Designing a minibinder against cystatin Hv-CPI6

The target is cystatin Hv-CPI6 from Cucumis.

Target sequence: MGRAEPIKDVNDSEVKFAAGQAVKIHNDQKHDTLVFIRVVNGLKQEVDTAKLYSLLIEATNGDGTHWGYIAKIKLWPKAPSHYDPYSHTFELISWEDPLKFWN

Starting binder: MSIAKLILRLELDDDYYIIIEKISENTYRVLLKVSKDEDPLEAKGSNIKNAILSMIGISIIAILFGDGDDPKKLERYKEAIKILEELLEKVQ

All structures and binding effects here are computational predictions, not measurements.

Problem: Would K49P, in the binder's first helix, be predicted to help or hurt the interaction?

Solution: Help. Lys49 only grazes the target's Phe101, Trp102 and Asn103, whereas proline packs against Trp102, its compact nonpolar ring plausibly suiting the indole. Binder Asn50 and Gln92 also gain contact with Trp102, while Glu85 and Leu88 leave Phe101. K49P is carried forward.

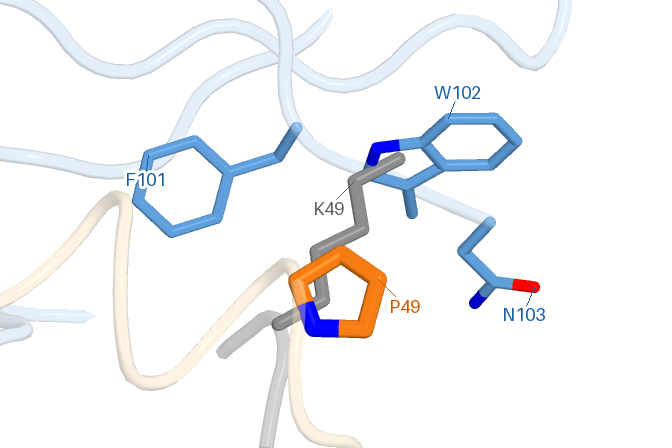
K49P near target Phe101, Trp102 and Asn103, with the old side chain gray, the new one orange and target residues blue. Dashes in these pictures mark polar contacts in a single prediction; the text follows the consensus of the predictions, so the two can differ.

Problem: Classify the predicted effect of F65L, in the first helix, on binding as increased, decreased or unchanged.

Solution: Decreased, sharply. Phe65 rests against target Ser54 and Lys72, and with leucine no reliable complex is modelled. These strand residues may need a broad aromatic face to cover them.

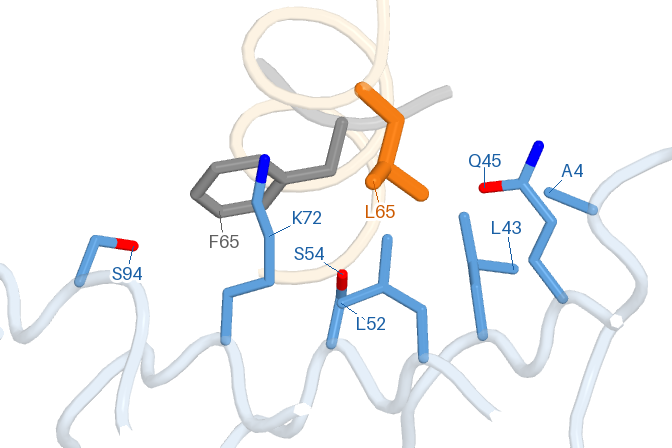
F65L with target residues including Leu43, Ser54 and Lys72.

Problem: What is the predicted verdict on I61A with L88I, one in each interface helix?

Solution: Very unfavorable. Ile61 contacts target Leu43, Ser54, Leu55, Leu56 and Ile70, but alanine reaches only Ser54. Ile88 packs against target Phe101, where leucine brushed Trp102. Underfilling the hydrophobic patch is a likely cause, though this step cannot separate the substitutions.

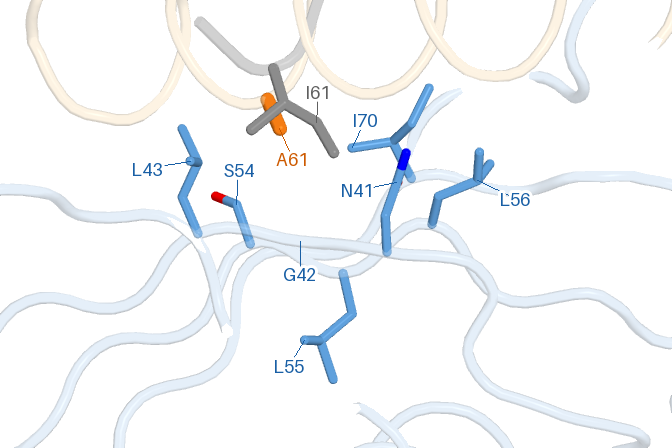
I61A with target residues including Leu43, Ser54, Leu56 and Ile70.

Problem: L88V, in the second helix, would be predicted to impair recognition of the target. True?

Solution: True. Leu88 lightly touches target Trp102, and the shorter valine makes no persistent contact. So small a loss hardly explains the result; valine's lower helix preference may contribute.

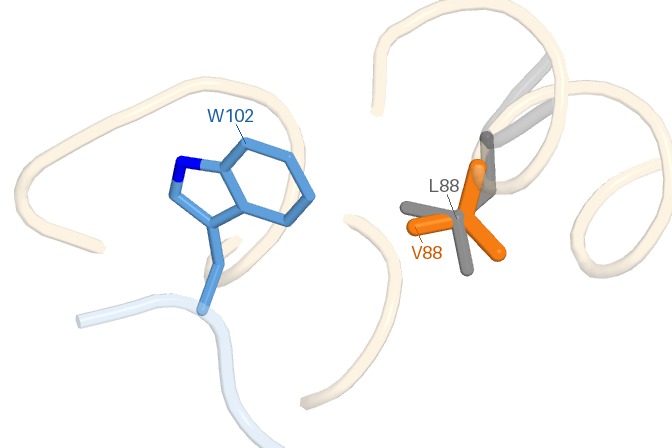
L88V beside target Trp102.

Problem: Is G66D, in the loop after the first helix, expected to hurt binding?

Solution: Yes, badly. Gly66 skims target Leu43, aspartate finds no lasting partner, and binder Leu64 loses target Glu96. Binder Phe65 gains contacts, suggesting a shifted helix end, so the turn may depend on glycine's flexibility.

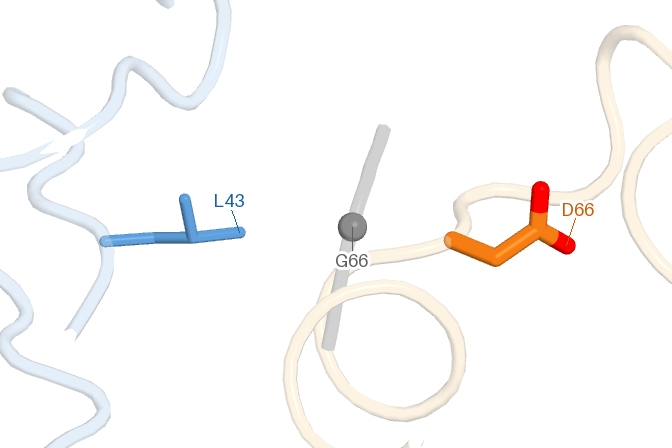
G66D beside target Leu43.

Problem: How should L53D, in the first helix, rank against the best design so far in predicted binding?

Solution: Far below it. Leu53 packs against target Phe101, and aspartate leaves no dependable binding arrangement. Burying a charge against an aromatic ring is probably too costly.

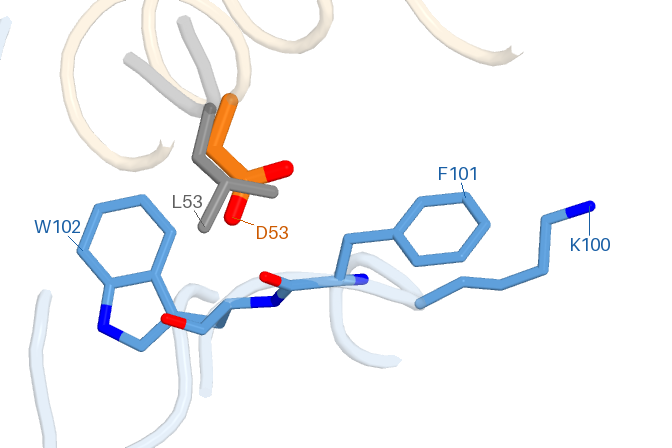
L53D near target Lys100, Phe101 and Trp102.

Problem: Would I61W be predicted to help or hurt the interaction?

Solution: Hurt, severely. Isoleucine fits among target Leu43, Leu56 and Ile70, while the tryptophan variant cannot be placed with confidence. The indole is presumably too bulky for that space.

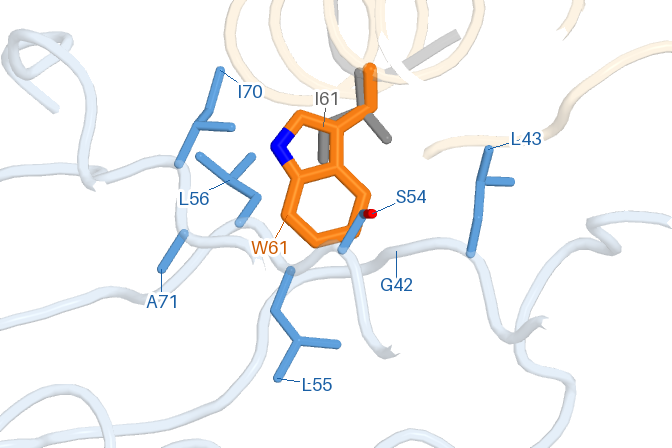
I61W laid onto the earlier design's pose, near target Leu43, Leu56 and Ile70.

Problem: Classify the predicted effect of I61T with L88A on binding.

Solution: Greatly decreased, with no credible complex. Threonine puts a smaller, polar group where Ile61 met the target's hydrophobic strands, and alanine shortens the side chain that brushed target Trp102. Either could contribute, although every replacement of Ile61 so far accompanies a large drop.

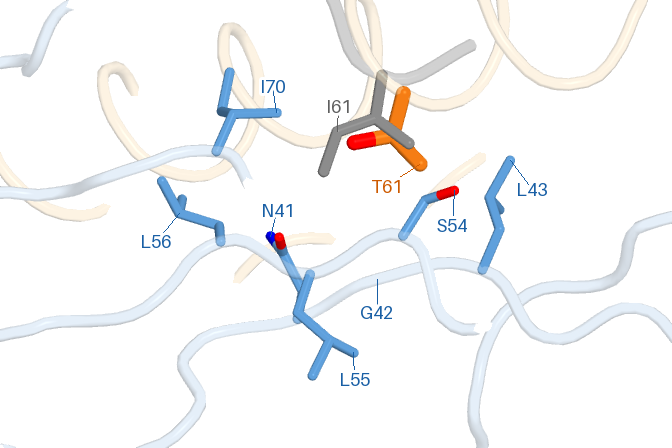
I61T laid onto the earlier design's pose, near target Leu43, Leu56 and Ile70.

Problem: What is the predicted verdict on I60H, in the first helix?

Solution: Much weaker binding. Ile60 lies against target Ile70, and with histidine the modelled complex becomes unreliable. A polar ring seems a poor substitute in this aliphatic pairing.

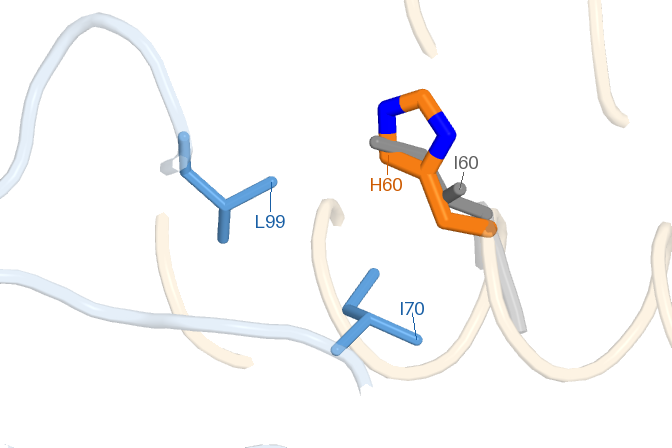
I60H near target Ile70 and Leu99.

Problem: N50M with L64Y, both in the first helix, would be predicted to impair recognition. True?

Solution: True. Asn50 contacts target Phe101 and Trp102 and hydrogen-bonds to the Trp102 backbone; methionine keeps only the packing on Trp102. Tyr64 scarcely reaches target Glu96, which leucine packed against, and binder Pro49 and Gln92 leave Trp102. Neither substitution can be singled out.

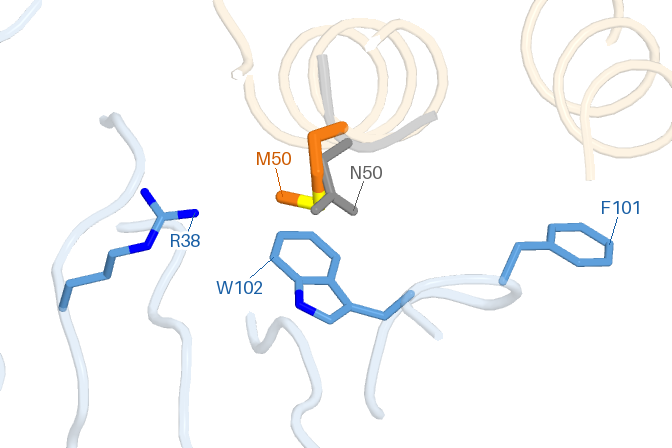
N50M near target Arg38, Phe101 and Trp102.

Problem: Is N50V expected to hurt binding?

Solution: Yes, greatly. Valine holds none of Asn50's contacts with target Phe101 and Trp102, and binder Pro49 and Gln92 again lose Trp102. A short, branched, nonpolar side chain may suit this spot poorly.

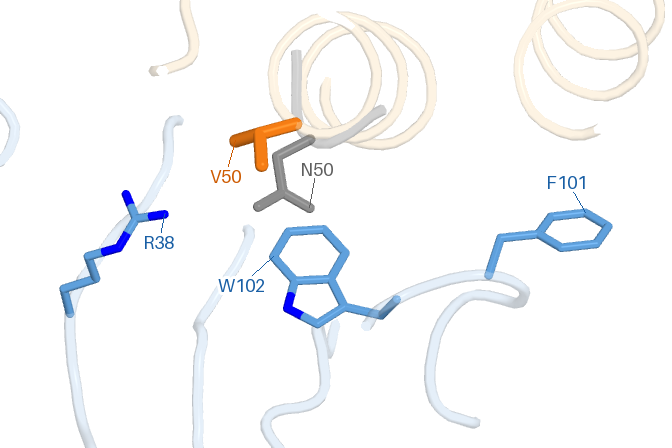
N50V near target Arg38, Phe101 and Trp102.

Problem: How should L53F with L64A rank against the best design so far in predicted binding?

Solution: Far below it, with no trustworthy complex. Phenylalanine might crowd target Phe101, which Leu53 contacted, and alanine might fall short of Glu96, which Leu64 reached. Their shares of the loss are unknown.

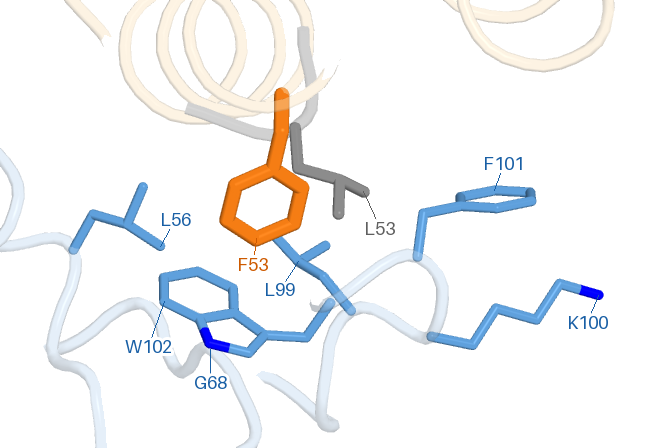
L53F with target residues including Leu99, Phe101 and Trp102.

Problem: Would F65K with L88V be predicted to help or hurt the interaction?

Solution: Hurt, by a lot. The binder docks differently: position 65 moves from target Ser54 and Lys72 to Trp102, and position 88 from Trp102 to Leu43. Lys72 might repel the new lysine, but L88V is already unfavorable alone.

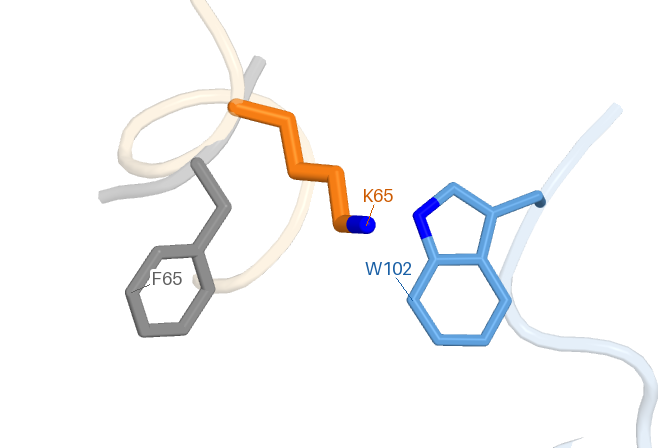
F65K near target Trp102, with the old binder laid onto the new pose.

Problem: Classify the predicted effect of A62V, in the first helix, on binding.

Solution: Increased. Ala62 hardly reaches target Leu43, whereas valine packs against it, probably filling a small hydrophobic gap. A62V joins K49P in the best design so far.

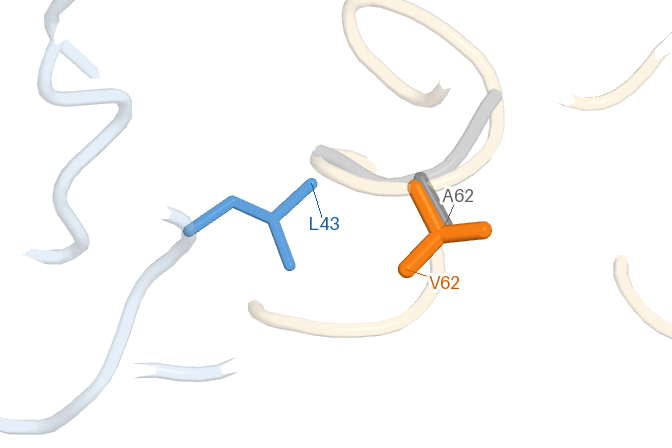
A62V beside target Leu43.

Problem: What is the predicted verdict on N50K?

Solution: No real change, and it is not kept. Lysine loses Asn50's packing and hydrogen bond, and binder Pro49 and Gln92 leave target Trp102. However, binder Leu53 gains Trp102, and Leu88 and Glu89 gain target Phe101, which may compensate. The hydrogen bond therefore looks dispensable, at least with Val62 present, and its loss may not explain N50V.

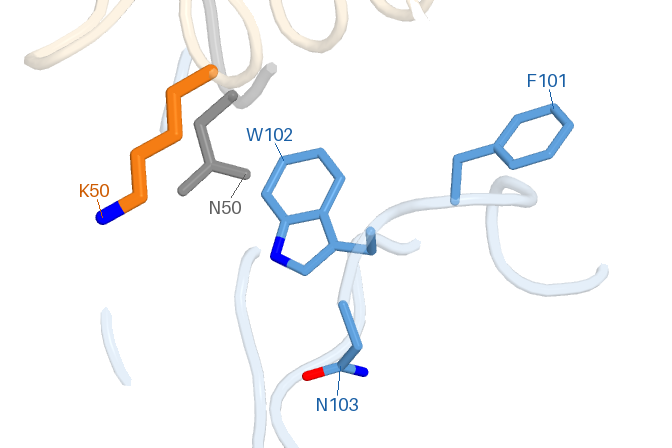
N50K near target Phe101, Trp102 and Asn103.

Problem: L53I with I58F, both in the first helix, would be predicted to impair recognition. True?

Solution: Not true; predicted recognition improves. Ile53 keeps leucine's contact with target Phe101 and adds Leu99 and Trp102. Phe58 keeps isoleucine's contacts with target Asn41, Gly42 and Leu43, and its larger ring also reaches Pro6. Both extend the nonpolar packing, so neither alone gets the credit. Both are carried forward.

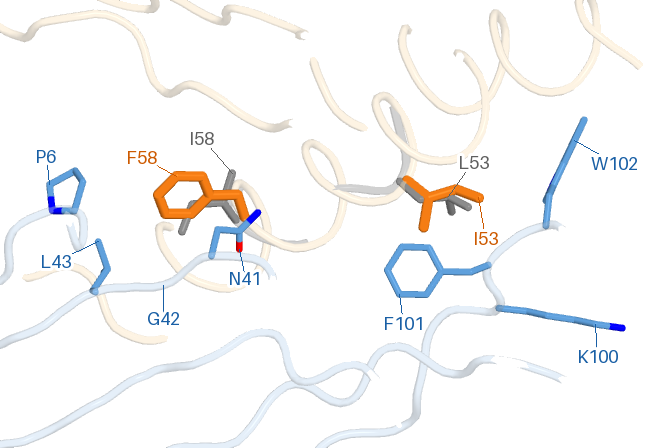
I58F and L53I with target residues including Pro6, Leu43, Phe101 and Trp102.

Problem: Is D67S, in the loop after the first helix, expected to hurt binding?

Solution: No, predicted binding is essentially unchanged. Serine preserves Asp67's hydrogen bond to the backbone of target Ala4 but gives up packing against Arg3, suggesting that this packing and the negative charge matter little. The substitution is not kept.

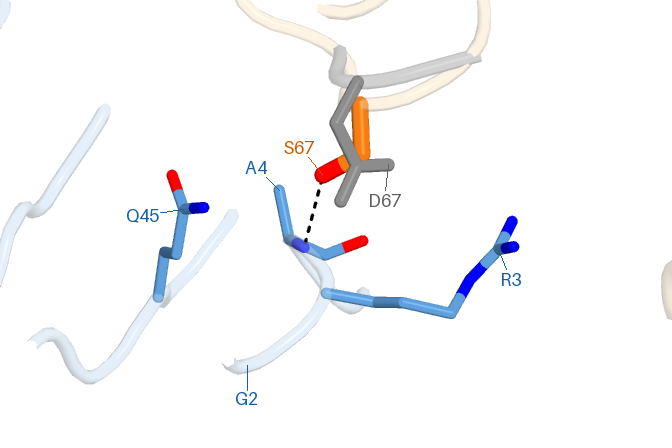
D67S near target Gly2, Arg3, Ala4 and Gln45.

The best design overall carries K49P, L53I, I58F and A62V. It is predicted to bind far better than the starting binder, with a confidently modelled interface.

Final binder: MSIAKLILRLELDDDYYIIIEKISENTYRVLLKVSKDEDPLEAKGSNIPNAIISMIGFSIIVILFGDGDDPKKLERYKEAIKILEELLEKVQ

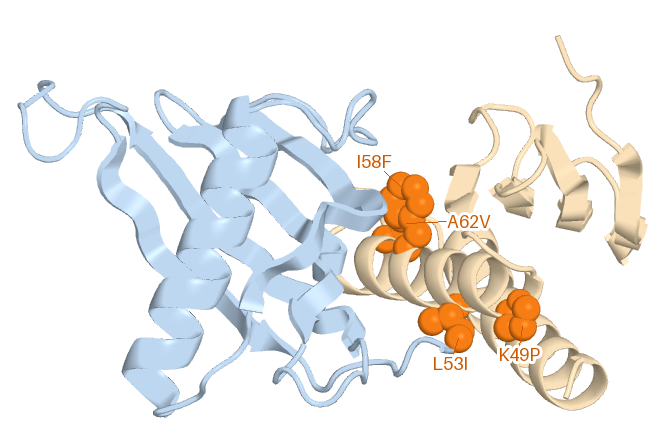
The final complex, with the target pale blue, the binder pale orange and side chains that differ from the start as orange spheres.

For this target, the predictions favor a helix that lays well-fitted hydrophobic side chains across the strands. On the binder, that means isoleucine at 61 against target Leu43, Leu56 and Ile70, isoleucine at 60 against Ile70, valine at 62 against Leu43, and phenylalanine at 65 over Ser54 and Lys72. Binder Phe58, tested only together with Ile53, extends this surface to target Pro6.

At the target's Leu99, Phe101 and Trp102 loop, the predictions favor binder Pro49, an aliphatic residue at 53 and leucine at 88. Binder position 50 accepts asparagine or lysine, and 67 accepts aspartate or serine, while Gly66 and, less certainly, Leu64 are best retained. The predictions argue against charge at 53 or 66, histidine at 60, valine at 50 or 88, losing the ring at 65, and overfilling or, probably, underfilling position 61.